Engineer: The target is a bacterial DUF6881 domain-containing protein, possibly just one domain of it, and the binder is a nanobody.

Target sequence: MSQARSYLRVEWVHDFATEPVMLYSELDDEMWELRKVEVFRNGTAGCADQNGRTGDTKLSKEPLPSIEEIGADPQFKPVEIGADEFEKIWTQYAS

Starting nanobody, numbered sequentially along the chain: QVQLQESGGGLVQPGGSLRLSCAASGSITGFNFLGWYRQPPGKQREWVATIDGNGKTNYADSVKGRFAISRDNAKNTVYLQMNDLKPEDTAVYYCNAARRLDFSWGQGTQVTVSS

Structure prediction before any mutation:
Amino acid sequence: MSQARSYLRVEWVHDFATEPVMLYSELDDEMWELRKVEVFRNGTAGCADQNGRTGDTKLSKEPLPSIEEIGADPQFKPVEIGADEFEKIWTQYAS
Amino acid sequence: QVQLQESGGGLVQPGGSLRLSCAASGSITGFNFLGWYRQPPGKQREWVATIDGNGKTNYADSVKGRFAISRDNAKNTVYLQMNDLKPEDTAVYYCNAARRLDFSWGQGTQVTVSS
Repeated sequence: MSQARSYLRVEWVHDFATEPVMLYSELDDEMWELRKVEVFRNGTAGCADQNGRTGDTKLSKEPLPSIEEIGADPQFKPVEIGADEFEKIWTQYAS
Repeated sequence: QVQLQESGGGLVQPGGSLRLSCAASGSITGFNFLGWYRQPPGKQREWVATIDGNGKTNYADSVKGRFAISRDNAKNTVYLQMNDLKPEDTAVYYCNAARRLDFSWGQGTQVTVSS
């Protein structure tokens, strides 16, 4: 219950080089981000957890909106993913 | 973060117009995406419009052709021009600064369209 986790992958459709195009979040049961990976168009990434961060990536200071609220704006394409997909991305970019 | 304050709401008859303003406490020049949402009575908040840092706009189908979003970076203000208002446009309107998925919301401004 208190250790339940959910995971999101959000594709973000835009033309800005300075904004990520894929966002991965590990969330607690109240939708607070525990870990985050932001992947940019050029293949670089930023990561964040409670211990630190790389680049300009930061954990949200608020709970994330629901997946329905995120997807209401068509520039965002959210998908719920499994822990193993998130962990692959985390290991690839955070180590 | 930036604080947002909406204004310009009110009571208007069907077919009327209103212009909403959203004043930011800091610079919006670095915000690549700004937008408006609304919450009709008893319903979930729904997306209305987005404007990006290049001035590109996008609108929900229900408001296309009637609403226009704009931004004035020099005044740190986002606008929503609402024309040909209908009773179903009645809602509390919120502006937001979408920093990726970390949205910032204003307090909202009430728009009521009623004869």

What is the site like?

Analyst: The target offers hydrophobic residues such as V10, W12, F16, L23 and F76, alongside acidic E19, E38, E62 and D73. All structures and binding outcomes here are computed, not measured. The template is the best design so far, initially the starting nanobody.

Engineer: What do N32V in CDR1 and N54H in CDR2 do together?

Analyst: They are predicted to be tolerated, and the template stays. V32 gives up asparagine's packing on target F16 and E19 and its hydrogen bond to E19. H54 still lies against F16, and binder N58 picks up target P74.

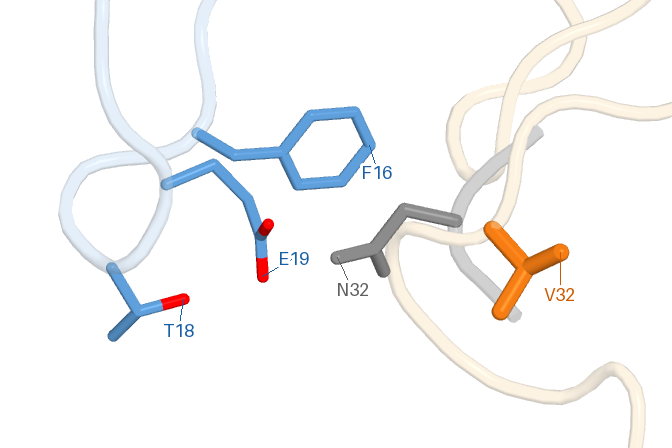
N32V near target F16, T18 and E19, with the old side chain gray, the new one orange and target residues blue. These views use one predicted model apiece and draw its polar contacts as dashes; a bond that most other predictions lack is treated as absent in the text.

Engineer: And N54G alone?

Analyst: Predicted binding is weaker, so it is dropped. Glycine removes the side chain that rests on target F16, which may explain it, but the complex is too uncertain to read new contacts.

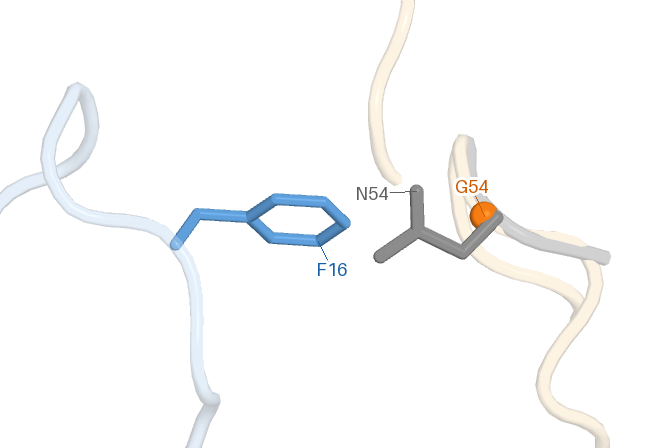
N54G with target F16.

Engineer: What about F33W in CDR1 with A98N in CDR3?

Analyst: The modelled interaction gets stronger, and both enter the template. W33 keeps phenylalanine's contacts with target W12, H14, F16 and Q75, adds E19, and hydrogen-bonds to Q75. N98 reaches target F76, where alanine makes no lasting contact, while binder N32 stops packing on E19. Either edit could be responsible.

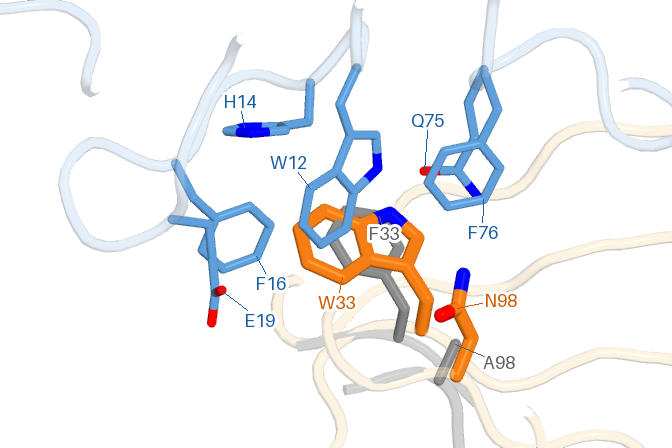
F33W and A98N among target W12, H14, F16, E19, Q75 and F76.

Engineer: How does D102E in CDR3 fare?

Analyst: The predicted effect is positive, and it is carried forward. Aspartate grazes target S60 and K61; the longer glutamate also brushes E62. Such faint contacts don't explain the gain.

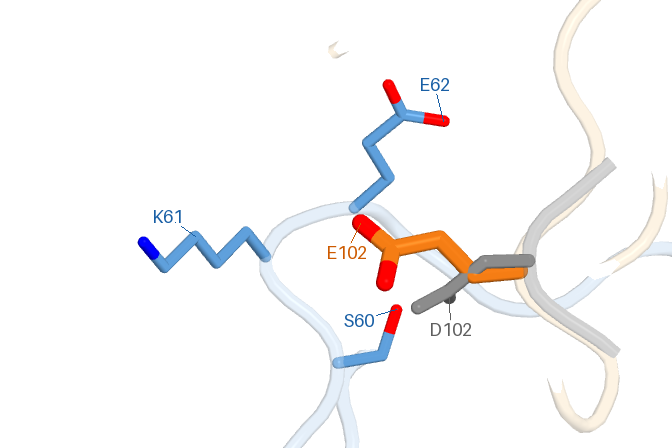
D102E beside target S60, K61 and E62.

Engineer: What happens with G53V in CDR2?

Analyst: Predicted binding is weaker, so glycine stays. Valine turns a glancing contact with target F16 into packing, but binder L101 loses target I70. A branched side chain here may shift how the nanobody sits.

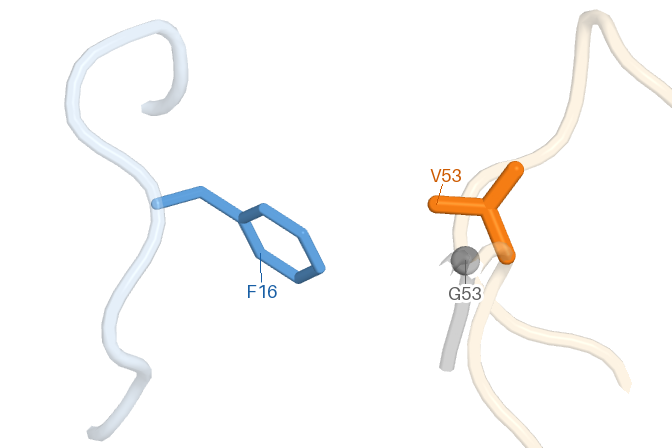
G53V with target F16.

Engineer: And next door, D52R?

Analyst: It is predicted to be severely damaging and is discarded. D52 packs on target F16, whereas the arginine design has no reliable placement. A long, positive side chain may fit poorly here, despite the acidic residues elsewhere in the site.

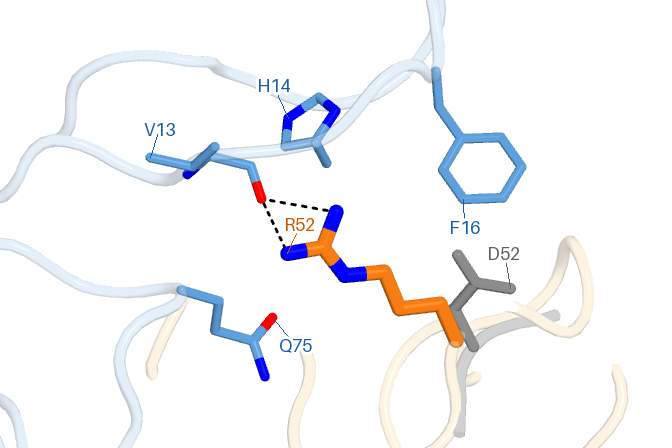
D52R near target V13, H14, F16 and Q75.

Engineer: What does R100E do in CDR3?

Analyst: The modelled interaction gets much weaker, so arginine stays. R100 packs on target W12, P20 and E38, hydrogen-bonds to the T18 backbone, and forms salt bridges with E19 and E38. The new arrangement is uncertain, but those glutamates probably repel another acid.

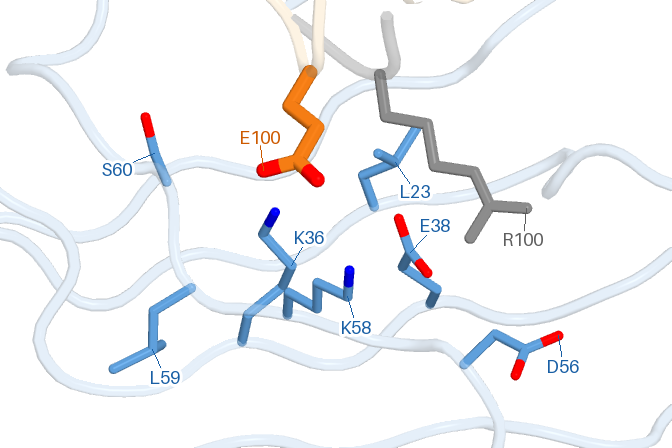
R100E with target L23, K36, E38, D56, K58, L59 and S60.

Engineer: How about L101I?

Analyst: The predicted effect is neutral, and the template keeps leucine. Both isomers pack on target V10, I70 and F76, suggesting that either suits this hydrophobic patch. Isoleucine adds L64 and binder F103 gains I70, while binder R100 loses its bond to the T18 backbone.

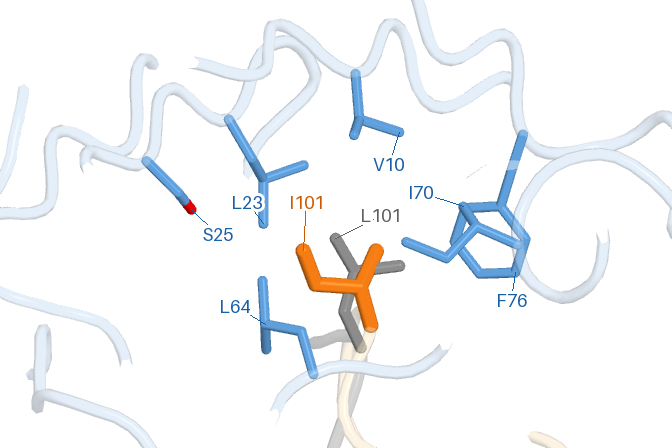
L101I among target V10, L23, S25, L64, I70 and F76.

Engineer: And N98L with L101V?

Analyst: Predicted binding is far weaker, and neither is kept. L98 adds target W12 to its F76 contact, but V101 leaves V10, I70 and F76 for L23. Binder W33 and R100 lose target E19, and R100 also loses W12. Valine may be too short for the patch, though N98L could share the blame.

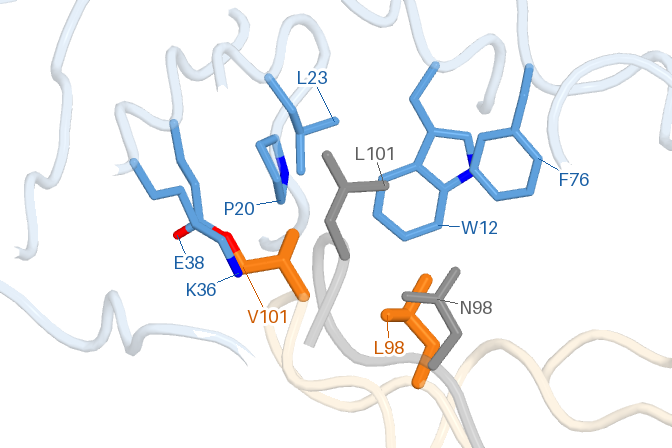
N98L and L101V, with the old binder laid onto the new pose, near target W12, P20, L23, K36, E38 and F76.

Engineer: What comes of D52Y?

Analyst: The predicted effect is negative, so D52 remains. Tyrosine leaves target F16 to pack on Q75 and hydrogen-bond to D73. Binder L101 trades target I70 for L64, and R100 loses its T18 bond. The new contacts apparently don't repay the rearrangement.

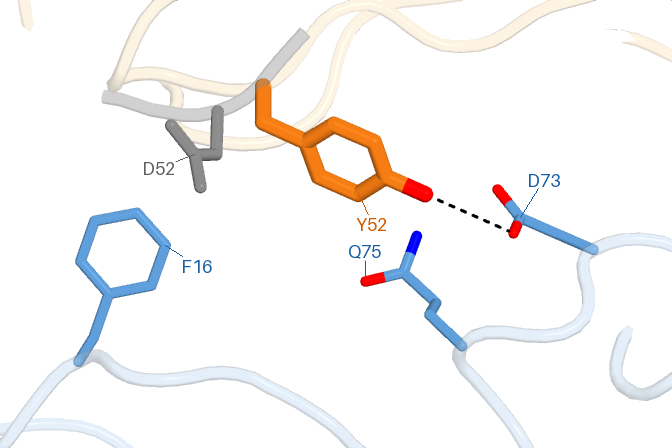
D52Y with target F16, D73 and Q75.

Engineer: What about T50S and N54T, both in CDR2?

Analyst: Predicted binding is about the same, leaving the template unchanged. Serine retains the hydroxyl and the hydrogen bond to target D73, and T54 still meets F16. Binder W33 shifts from target H14, F16 and E19 to D73 and F76, while N32 regains E19.

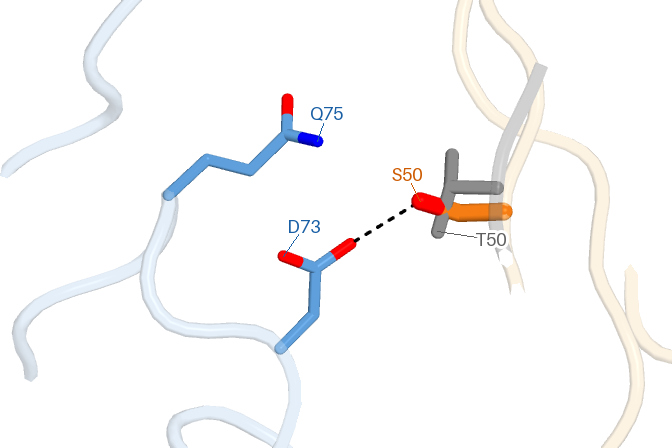
T50S beside target D73 and Q75.

Engineer: And R100K?

Analyst: It is predicted to be advantageous and joins the template. Lysine loses the bonds to target E19 and T18, but keeps the E38 salt bridge and packing on W12 and P20, and adds L23. Binder L101 gains target L64, E102 packs on E62, and F103 makes a backbone hydrogen bond to E62. The slimmer cation may let CDR3 settle more closely.

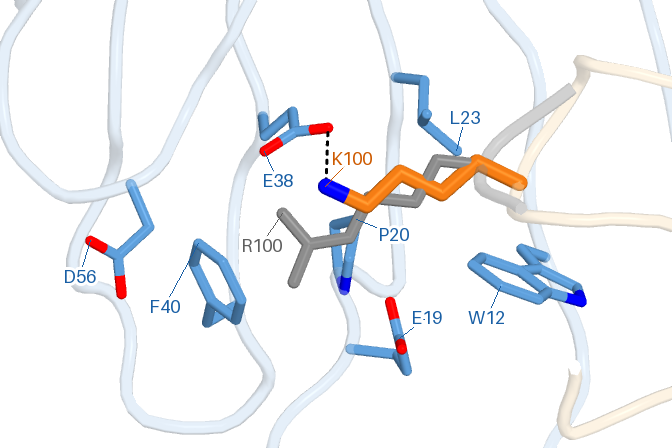
R100K among target W12, E19, P20, L23, E38, F40 and D56.

Engineer: What does W33T do?

Analyst: The modelled interaction hardly changes, and tryptophan stays. Threonine sheds the ring's packing but still hydrogen-bonds to target Q75. Binder N32, N98 and F103 gain target W12, Q75 and E69 respectively, perhaps compensating. In the framework, R45 loses its salt bridge to target E69, and W47 its A72 packing and D73 hydrogen bond.

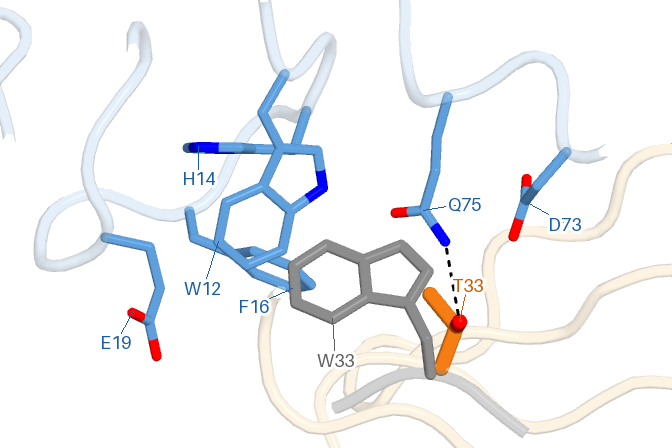
W33T with target W12, H14, F16, E19, D73 and Q75.

Engineer: How do G53V and N54G behave together?

Analyst: The predicted effect is strongly negative, so both are dropped. V53 presses on target F16 while G54 loses it. Binder N32 gains target W12, but W33 loses H14 and E19, and W47 its bond to D73.

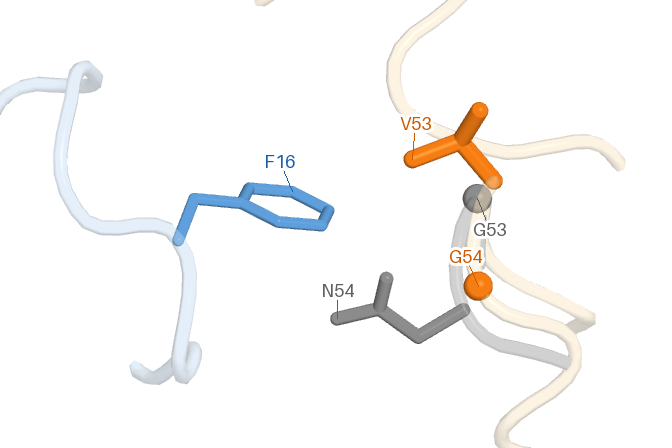
G53V and N54G with target F16.

Engineer: And G53V alone on this template?

Analyst: Predicted binding is much weaker, so valine suffices for a large loss, and it is set aside. It packs on target F16, which glycine only skims. Again binder N32 gains target W12 and W33 loses H14 and E19, while R45 loses its E69 salt bridge. Added bulk seems to disturb contacts elsewhere.

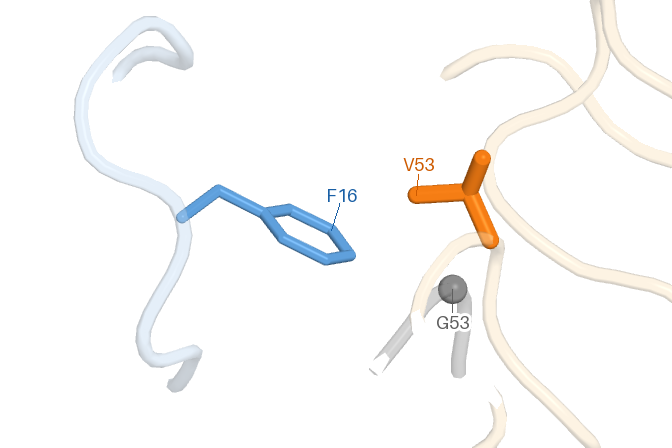
G53V beside target F16.

Engineer: What about N32M with D52V?

Analyst: The modelled interaction gets weaker, and the template stands. Both positions pack on target F16 before and after, so the contacts don't explain the loss, and neither edit is isolated.

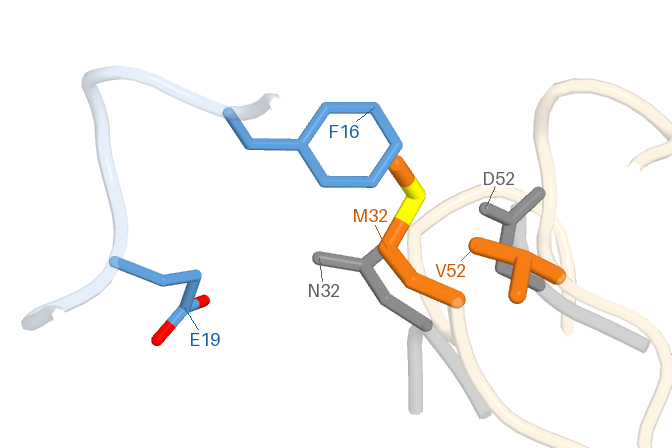
N32M and D52V near target F16 and E19.

Engineer: Which design is best overall?

Analyst: The one carrying F33W, A98N, R100K and D102E. Its predicted binding is far stronger than the starting nanobody's, with a confidently modelled interface.

Final sequence: QVQLQESGGGLVQPGGSLRLSCAASGSITGFNWLGWYRQPPGKQREWVATIDGNGKTNYADSVKGRFAISRDNAKNTVYLQMNDLKPEDTAVYYCNANRKLEFSWGQGTQVTVSS

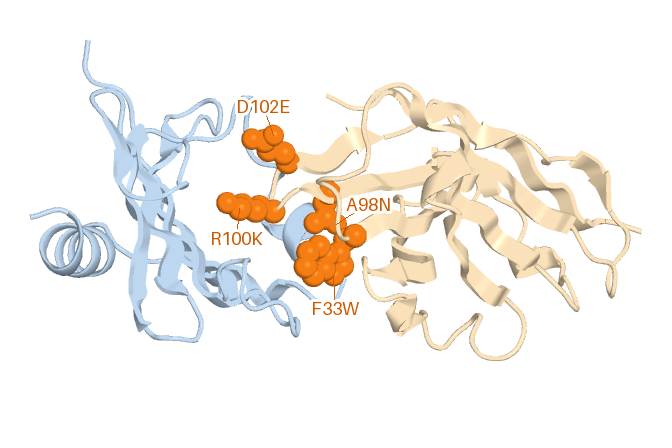
The whole final complex, target pale blue and binder pale orange, with side chains that differ from the start as orange spheres.

Engineer: What does this target want from a binder?

Analyst: In CDR3, the predictions favor a positive charge at 100 facing target E38, lysine over arginine, and leucine or isoleucine at 101 against target V10, I70 and F76. They prefer glutamate to aspartate at 102, with binder N98 and F103 also meeting target F76.

Elsewhere, they favor a hydrogen-bonding side chain at 33, tryptophan or threonine, toward target Q75, and a hydroxyl at 50 for target D73. Around target F16, they favor aspartate at 52, glycine at 53 and a side chain at 54. Binder R45, W47 and K56 contact target E69, D73 and D15 respectively, but are untested.

The edits to avoid, by these predictions, are an acid at 100, arginine or tyrosine at 52, valine at 53, glycine at 54, and the pairs N98L with L101V and N32M with D52V.